# Substitutions in a minibinder against an Acidobacteriaceae DUF4926 protein

A phenylalanine on one of the target's strands is the meeting point of this site, touched by a strand and two helices of a 76-residue minibinder. The target is a DUF4926 domain-containing protein from Acidobacteriaceae, possibly just one domain of it. All structures and effects on binding come from a prediction model's assessment of the interface, and none is measured.

Target sequence: MTPAERADLPSLTEKIVHLETVQGDKLMAKLLFVFDEGETPDLFCVEVERGQEGTWIEKPEAGYSILLADVASVKVEPNQ

Starting binder: RALRPFVVPPLPAEERRRFLREIKTGFRRYLARVGRAGARPDEALRFVRSQMPFPDGPAAALALEQFVRIQVEKAQ

Structure prediction before any mutation:
Amino acid sequence: MTPAERADLPSLTEKIVHLETVQGDKLMAKLLFVFDEGETPDLFCVEVERGQEGTWIEKPEAGYSILLADVASVKVEPNQ
Amino acid sequence: RALRPFVVPPLPAEERRRFLREIKTGFRRYLARVGRAGARPDEALRFVRSQMPFPDGPAAALALEQFVRIQVEKAQ
Repeated sequence: MTPAERADLPSLTEKIVHLETVQGDKLMAKLLFVFDEGETPDLFCVEVERGQEGTWIEKPEAGYSILLADVASVKVEPNQ
Repeated sequence: RALRPFVVPPLPAEERRRFLREIKTGFRRYLARVGRAGARPDEALRFVRSQMPFPDGPAAALALEQFVRIQVEKAQ
């Protein structure tokens, strides 16, 4: 993830994104919070799925905390 | 392990974001005091709780404990 992409992450809060980790994990999630400071800079997200009415539904049992260093890419889902 | 799982507390979006911010802010202050190698889950929880209003109800208290334990694991 480039420095510019990292600096832009807070602007994506509460948006649906495609997230990939450096370990190859891929998920569709809502970005909940970005904390880009201190010794453990990270983000929090919750996995989402597409509902029957074309809405996005959170899966509260599938929240994740991810170090920013472990994030490979974050891309906004165009259909939200 | 990049994905550290937790259960999202049943809070409205703004309250949820504030809750997470307060935990991280308190945990950052804890790490400044003890260092990454000195971080311990029970001590971190007591410290972070002291830095923010006590969470309402058992669901919020459990979420706070879960988040703090994850933060300690990430610090190590």

That phenylalanine, target Phe44, shares the site with nonpolar Leu32, Phe33 and Phe35 and with acidic residues such as Asp42. The binder's strand pairs with target Gly63 to Ser65. Each mutant is compared with the parent sequence, meaning the best design so far.

## I70L

Binder Ile70, in helix 3, only grazes target Ser65. With leucine there, the mutant ranks about level with the parent sequence and is not kept. Leu70 makes no lasting target contact, so the interface probably has little means of telling these isomers apart.

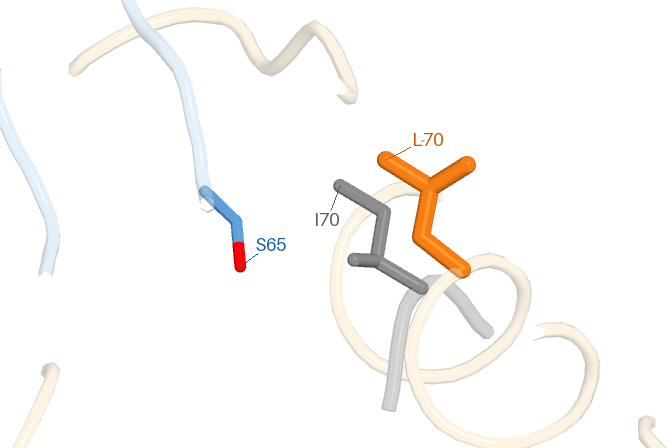
I70L beside target Ser65, with the old side chain gray, the new one orange and the target blue. Each close-up shows one of several predicted models, with close polar atoms joined by dashes; the text follows the consensus of the predictions, so the two can differ.

## L20K

Binder Leu20, in helix 1, rests against target Phe33 and Phe44. The lysine mutant is a poorer predicted binder, and leucine stays. Lys20 reaches Phe33 but loses Phe44, and the salt bridge from binder Arg17 to target Glu14 disappears. A charged amine is probably costly to place among aromatic rings, even though helix 3 gains contacts with them.

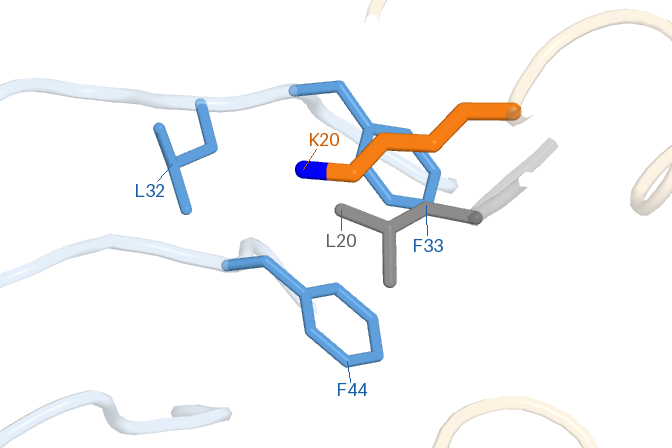
L20K with target Leu32, Phe33 and Phe44.

## R18E

Binder Arg18, also in helix 1, has no persistent contact with the target. Reversing its charge leaves predicted binding essentially unchanged, and the parent sequence stands. Glu18 finds no partner either, which likely explains why this partly acidic site tolerates it.

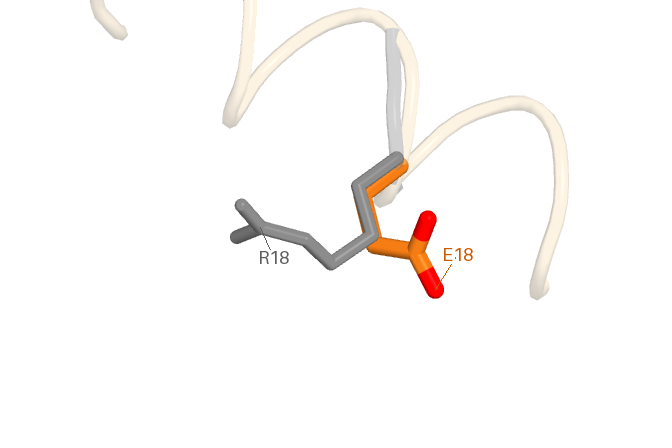
R18E, with no target residue close enough to draw.

## R4N+K24Y

Binder Arg4, in the strand, pairs its backbone with target Ser65. Binder Lys24, in helix 1, lies along target Phe33, Phe35 and Phe44, hydrogen-bonds to Thr40 and forms a salt bridge with Asp42. The double mutant comes out behind in the prediction and is dropped.

Asn4 preserves the strand pairing, whereas Tyr24 retains only Phe35 and adds a hydrogen bond to the target's Glu37 backbone. Losing lysine, whose hydrocarbon stem suits the rings and whose amine suits the acid, is the likelier cause, though neither substitution is tested alone.

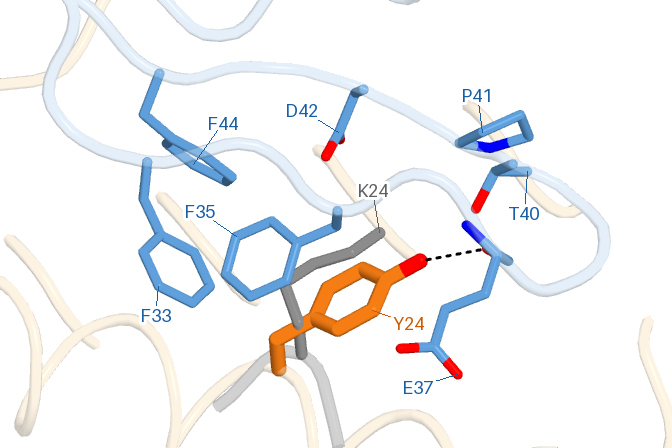
K24Y with target Phe33, Phe35, Glu37, Thr40, Asp42 and Phe44.

## K74R

Binder Lys74, in helix 3, forms a salt bridge with target Asp42, hydrogen-bonds to Ser65 and touches Leu67. Arginine is expected to enhance affinity, and this mutant becomes the parent sequence. Arg74 keeps those interactions and adds a hydrogen bond to the Ser65 backbone, while target Phe33 trades contact with binder Lys24 for Arg17. The broader guanidinium group may fit this polar spot better than an amine, although the new bond need not be the reason.

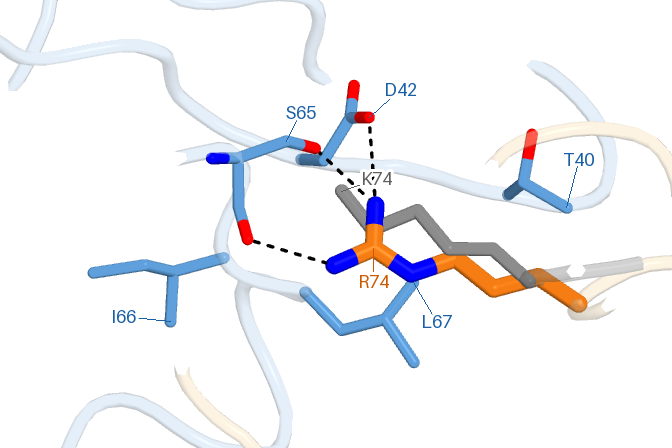
K74R with target Asp42, Ser65 and Leu67.

## L20I

In this parent sequence, binder Leu20 touches target Leu32, Phe33 and Phe44. Isoleucine scores about the same and is not adopted. It reaches the same residues, which, set beside the lysine result, suggests that nonpolar character matters more here than where the side chain branches.

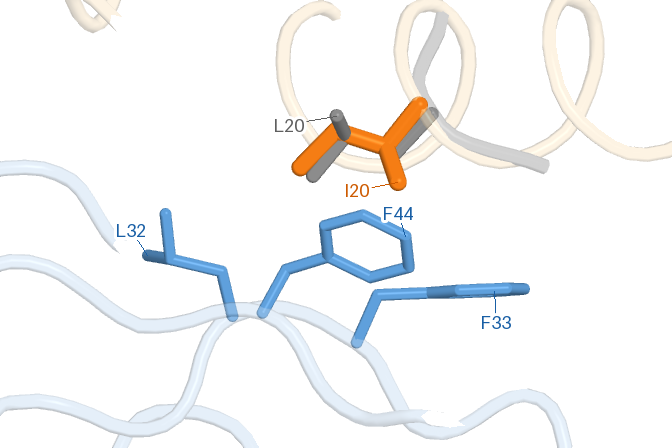
L20I with target Leu32, Phe33 and Phe44.

## R74H

Binder Arg74 engages target Asp42, Ser65 and Leu67. The histidine mutant roughly ties with the parent sequence, so arginine remains. His74 sits against target Thr40, Asp42 and Leu67 and hydrogen-bonds to Ser65, without the salt bridge or the bond to the backbone. Neither appears essential, perhaps because the ring's packing compensates.

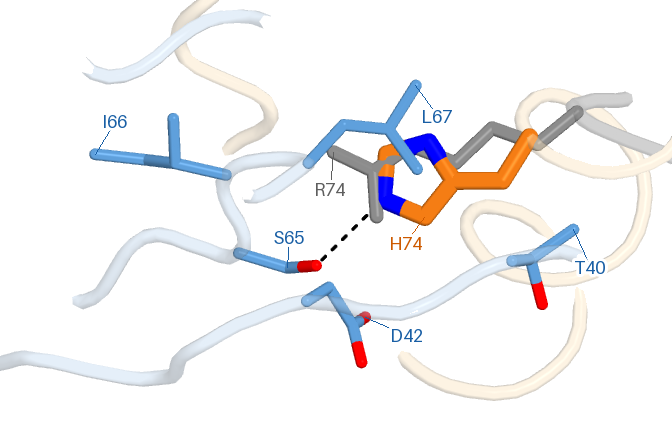
R74H with target Thr40, Asp42, Ser65 and Leu67.

## R74K+A75T

Binder Arg74 bonds to target Asp42 and Ser65, while its helix 3 neighbor Ala75 has no stable target contact. This mutant ranks lower and is set aside. Lys74 retains the salt bridge but loses the bond to the Ser65 backbone, and Thr75 just brushes target Thr40. The result agrees with the earlier preference for arginine over lysine, although threonine may contribute.

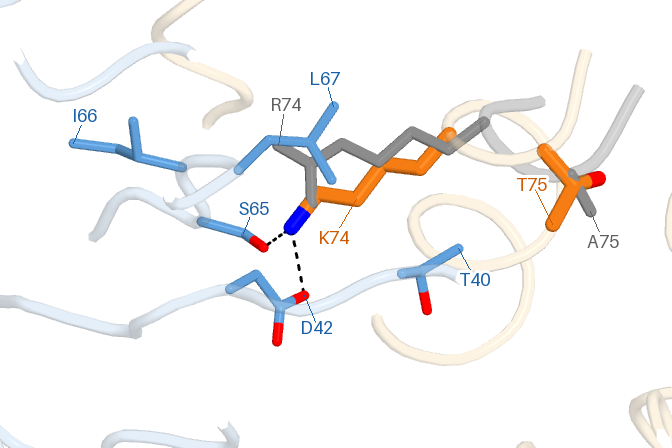
R74K+A75T with target Thr40, Asp42, Ser65 and Leu67.

## F6L+A75L

Binder Phe6, in the strand, contacts target Phe44, Gly63 and Tyr64 and pairs its backbone with Gly63; binder Ala75 has no regular partner. The mutant scores above the parent sequence, and both substitutions are carried forward.

Leu6 keeps Phe44, Tyr64 and the backbone pairing, and also touches target Ser65. Leu75 and binder Arg74 now meet target Thr40. A smaller nonpolar side chain may fit more easily at position 6, and a larger one at 75 may extend the interface, but their contributions cannot be separated.

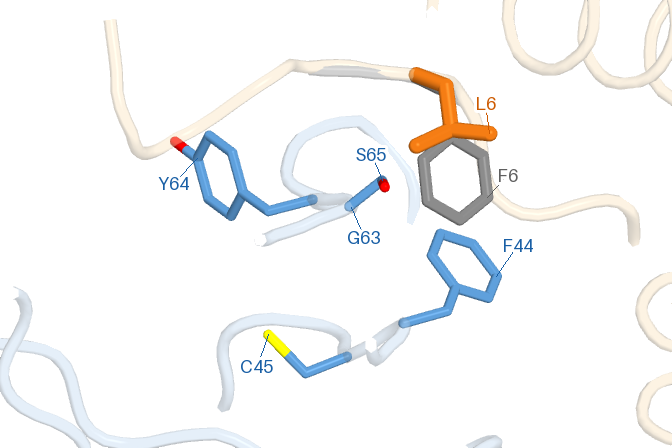
F6L with target Phe44, Gly63, Tyr64 and Ser65.

## A13F

Binder Ala13, in helix 1, makes only glancing contact with target Glu14. Phenylalanine gives a far poorer predicted binder, and alanine is retained. The ring lies against target Thr13, Glu14 and Leu32, while the binder's N-terminus changes partners, with Ala2 leaving target Thr21 and Gln23 for Asp25. The added bulk may shift how the binder sits, a reminder that new local contacts can come with losses far away.

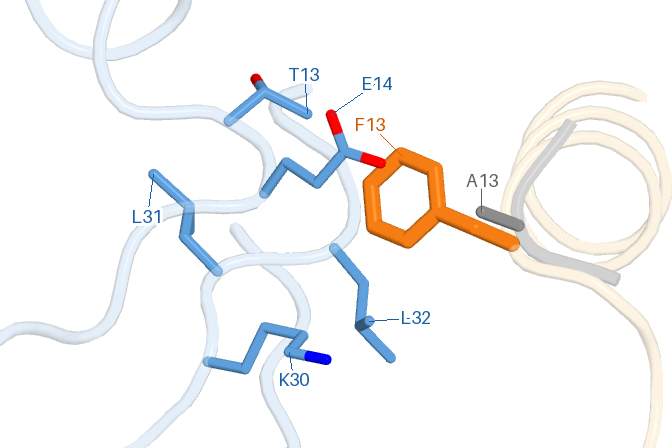
A13F with target Thr13, Glu14 and Leu32.

## F67I

Binder Phe67, in helix 3, touches target Ser65 in the current parent sequence. The isoleucine mutant comes out ahead in the prediction and becomes the new parent sequence. Ile67 contacts target Phe44 instead, and binder Leu6 gains packing against target Gly63. A compact, branched side chain plausibly fits better around Phe44 alongside Leu6.

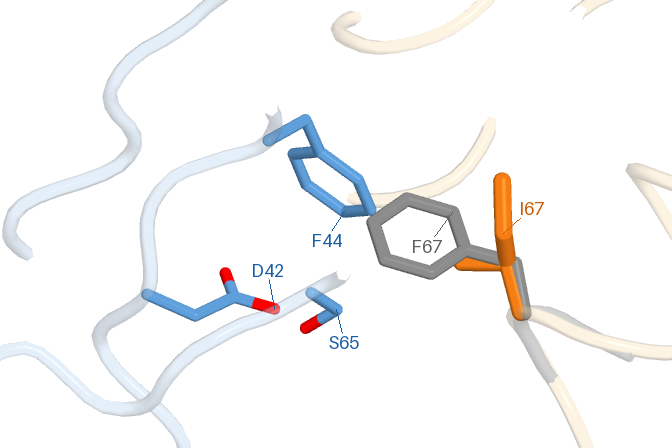
F67I with target Asp42, Phe44 and Ser65.

## A2S+R36K

Both binder residues lie in loops. Ala2 touches target Thr21, Gln23 and Asp70, and Arg36 forms a salt bridge with target Glu39. The ranking hardly moves, and neither substitution is kept. Ser2 exchanges packing against Gln23 for an extra hydrogen bond to it, and Lys36 maintains the salt bridge, so each seems to do much the same job as before.

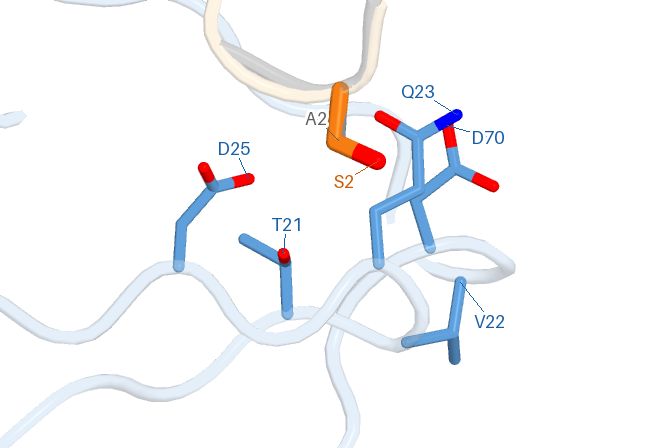
A2S with target Thr21, Gln23 and Asp70.

## A2S+R74T

Binder Ala2 again starts against target Thr21, Gln23 and Asp70, while binder Arg74 bonds to target Asp42 and Ser65 and touches Thr40 and Leu67. Expected affinity is about the same, leaving the parent sequence in place.

Ser2 again hydrogen-bonds to Gln23, and Thr74 keeps only the packing against Thr40 and Leu67. Binder Arg4, however, picks up a salt bridge to Asp42 and hydrogen bonds to Ser65. One arginine may be standing in for the other.

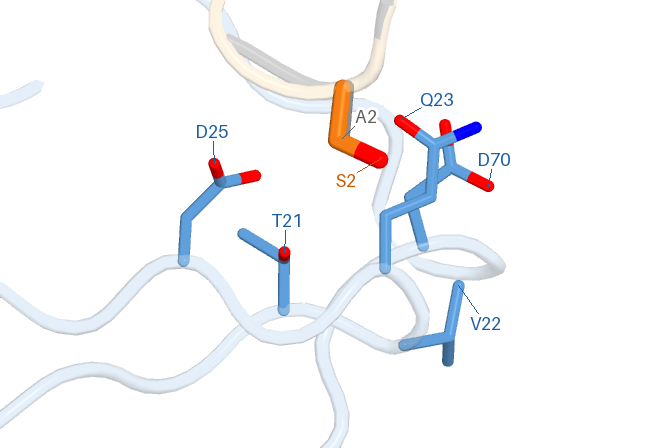
A2S near target Thr21, Gln23 and Asp70.

## R21K

Binder Arg21, in helix 1, leans on target Phe33. Lysine ranks alongside it and is not carried forward. Lys21 makes the same contact, presumably because either residue can lay its hydrocarbon stem on the ring.

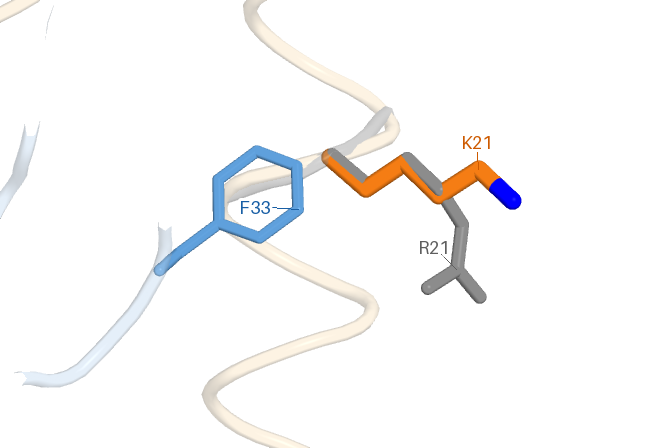
R21K with target Phe33.

## L6R+Q71H

Binder Leu6 nestles against target Phe44 and Gly63 to Ser65, and binder Gln71, in helix 3, hydrogen-bonds to target Thr40 and Asp42. Together the substitutions are expected to reduce affinity, and both are discarded.

Arg6 holds the backbone pairing but loses all of leucine's packing. His71 still bonds to Asp42 but merely touches Thr40, and binder Ala2 loses contacts too. Replacing a nonpolar group beside Phe44 with a charge is a likely cause, though His71 may share responsibility.

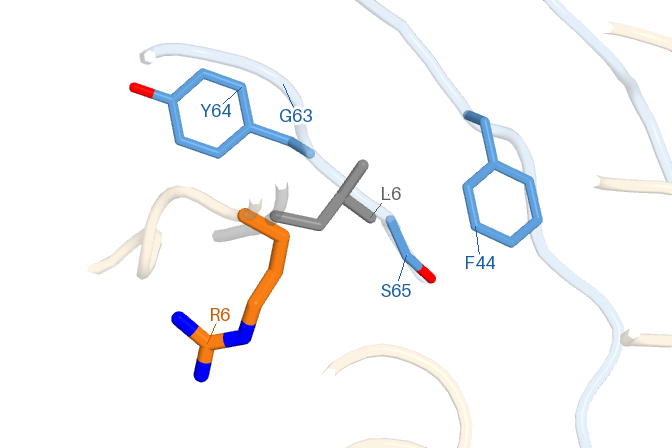
L6R with target Phe44, Gly63, Tyr64 and Ser65.

## R4F

Binder Arg4 lies against target Ser65 and pairs with its backbone. Phenylalanine makes little difference to the prediction, and arginine stays. Phe4 preserves both interactions, suggesting that in this parent sequence the position works mainly through its backbone.

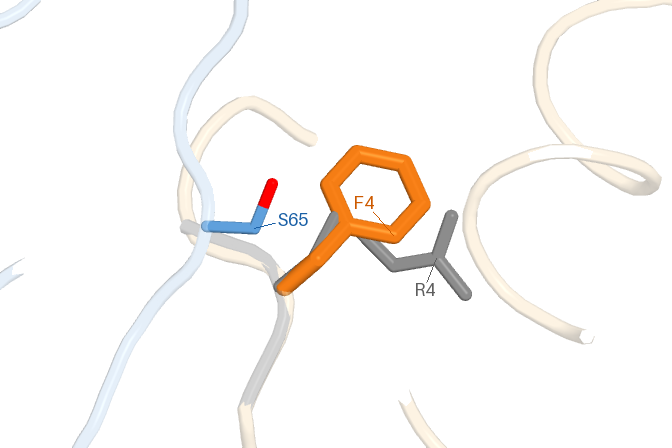
R4F with target Ser65.

## The final design

The best design is F6L+F67I+K74R+A75L. It ranks far higher than the start, and its interface is predicted with confidence.

Final sequence: RALRPLVVPPLPAEERRRFLREIKTGFRRYLARVGRAGARPDEALRFVRSQMPFPDGPAAALALEQIVRIQVERLQ

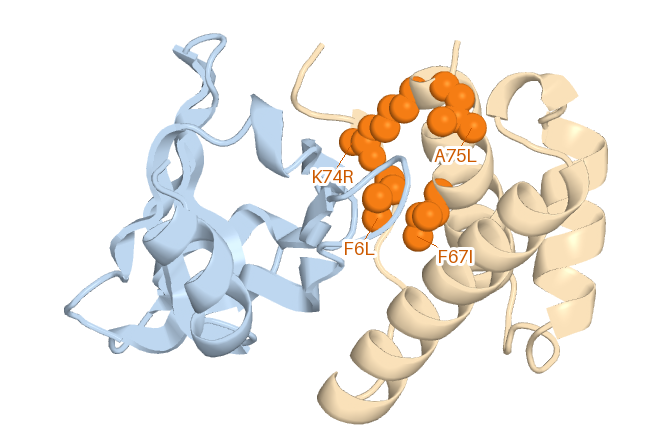
The final complex, with the target pale blue, the binder pale orange and the side chains that differ from the start as orange spheres.

## What this target wants from a binder

The predictions favor a binder strand whose positions 4 and 6 pair with target Ser65 and Gly63, together with medium-sized aliphatic side chains around target Phe44: leucine at 6, leucine or isoleucine at 20, and isoleucine at 67. Leucine at 75 reaches target Thr40, though its benefit is seen only jointly with Leu6.

Around target Thr40 and Asp42, the favored binder has hydrogen-bond donors: lysine at 24, glutamine at 71 and arginine rather than lysine at 74. Histidine does about as well as arginine there, as does threonine when tested with A2S. Binder positions 2, 4, 18, 21, 36 and 70 each accept an alternative without predicted gain.

The predictions argue most strongly against a bulky ring at binder position 13, and also against lysine at 20. Arginine at 6 and tyrosine at 24 look best avoided too, although that evidence comes from double mutants.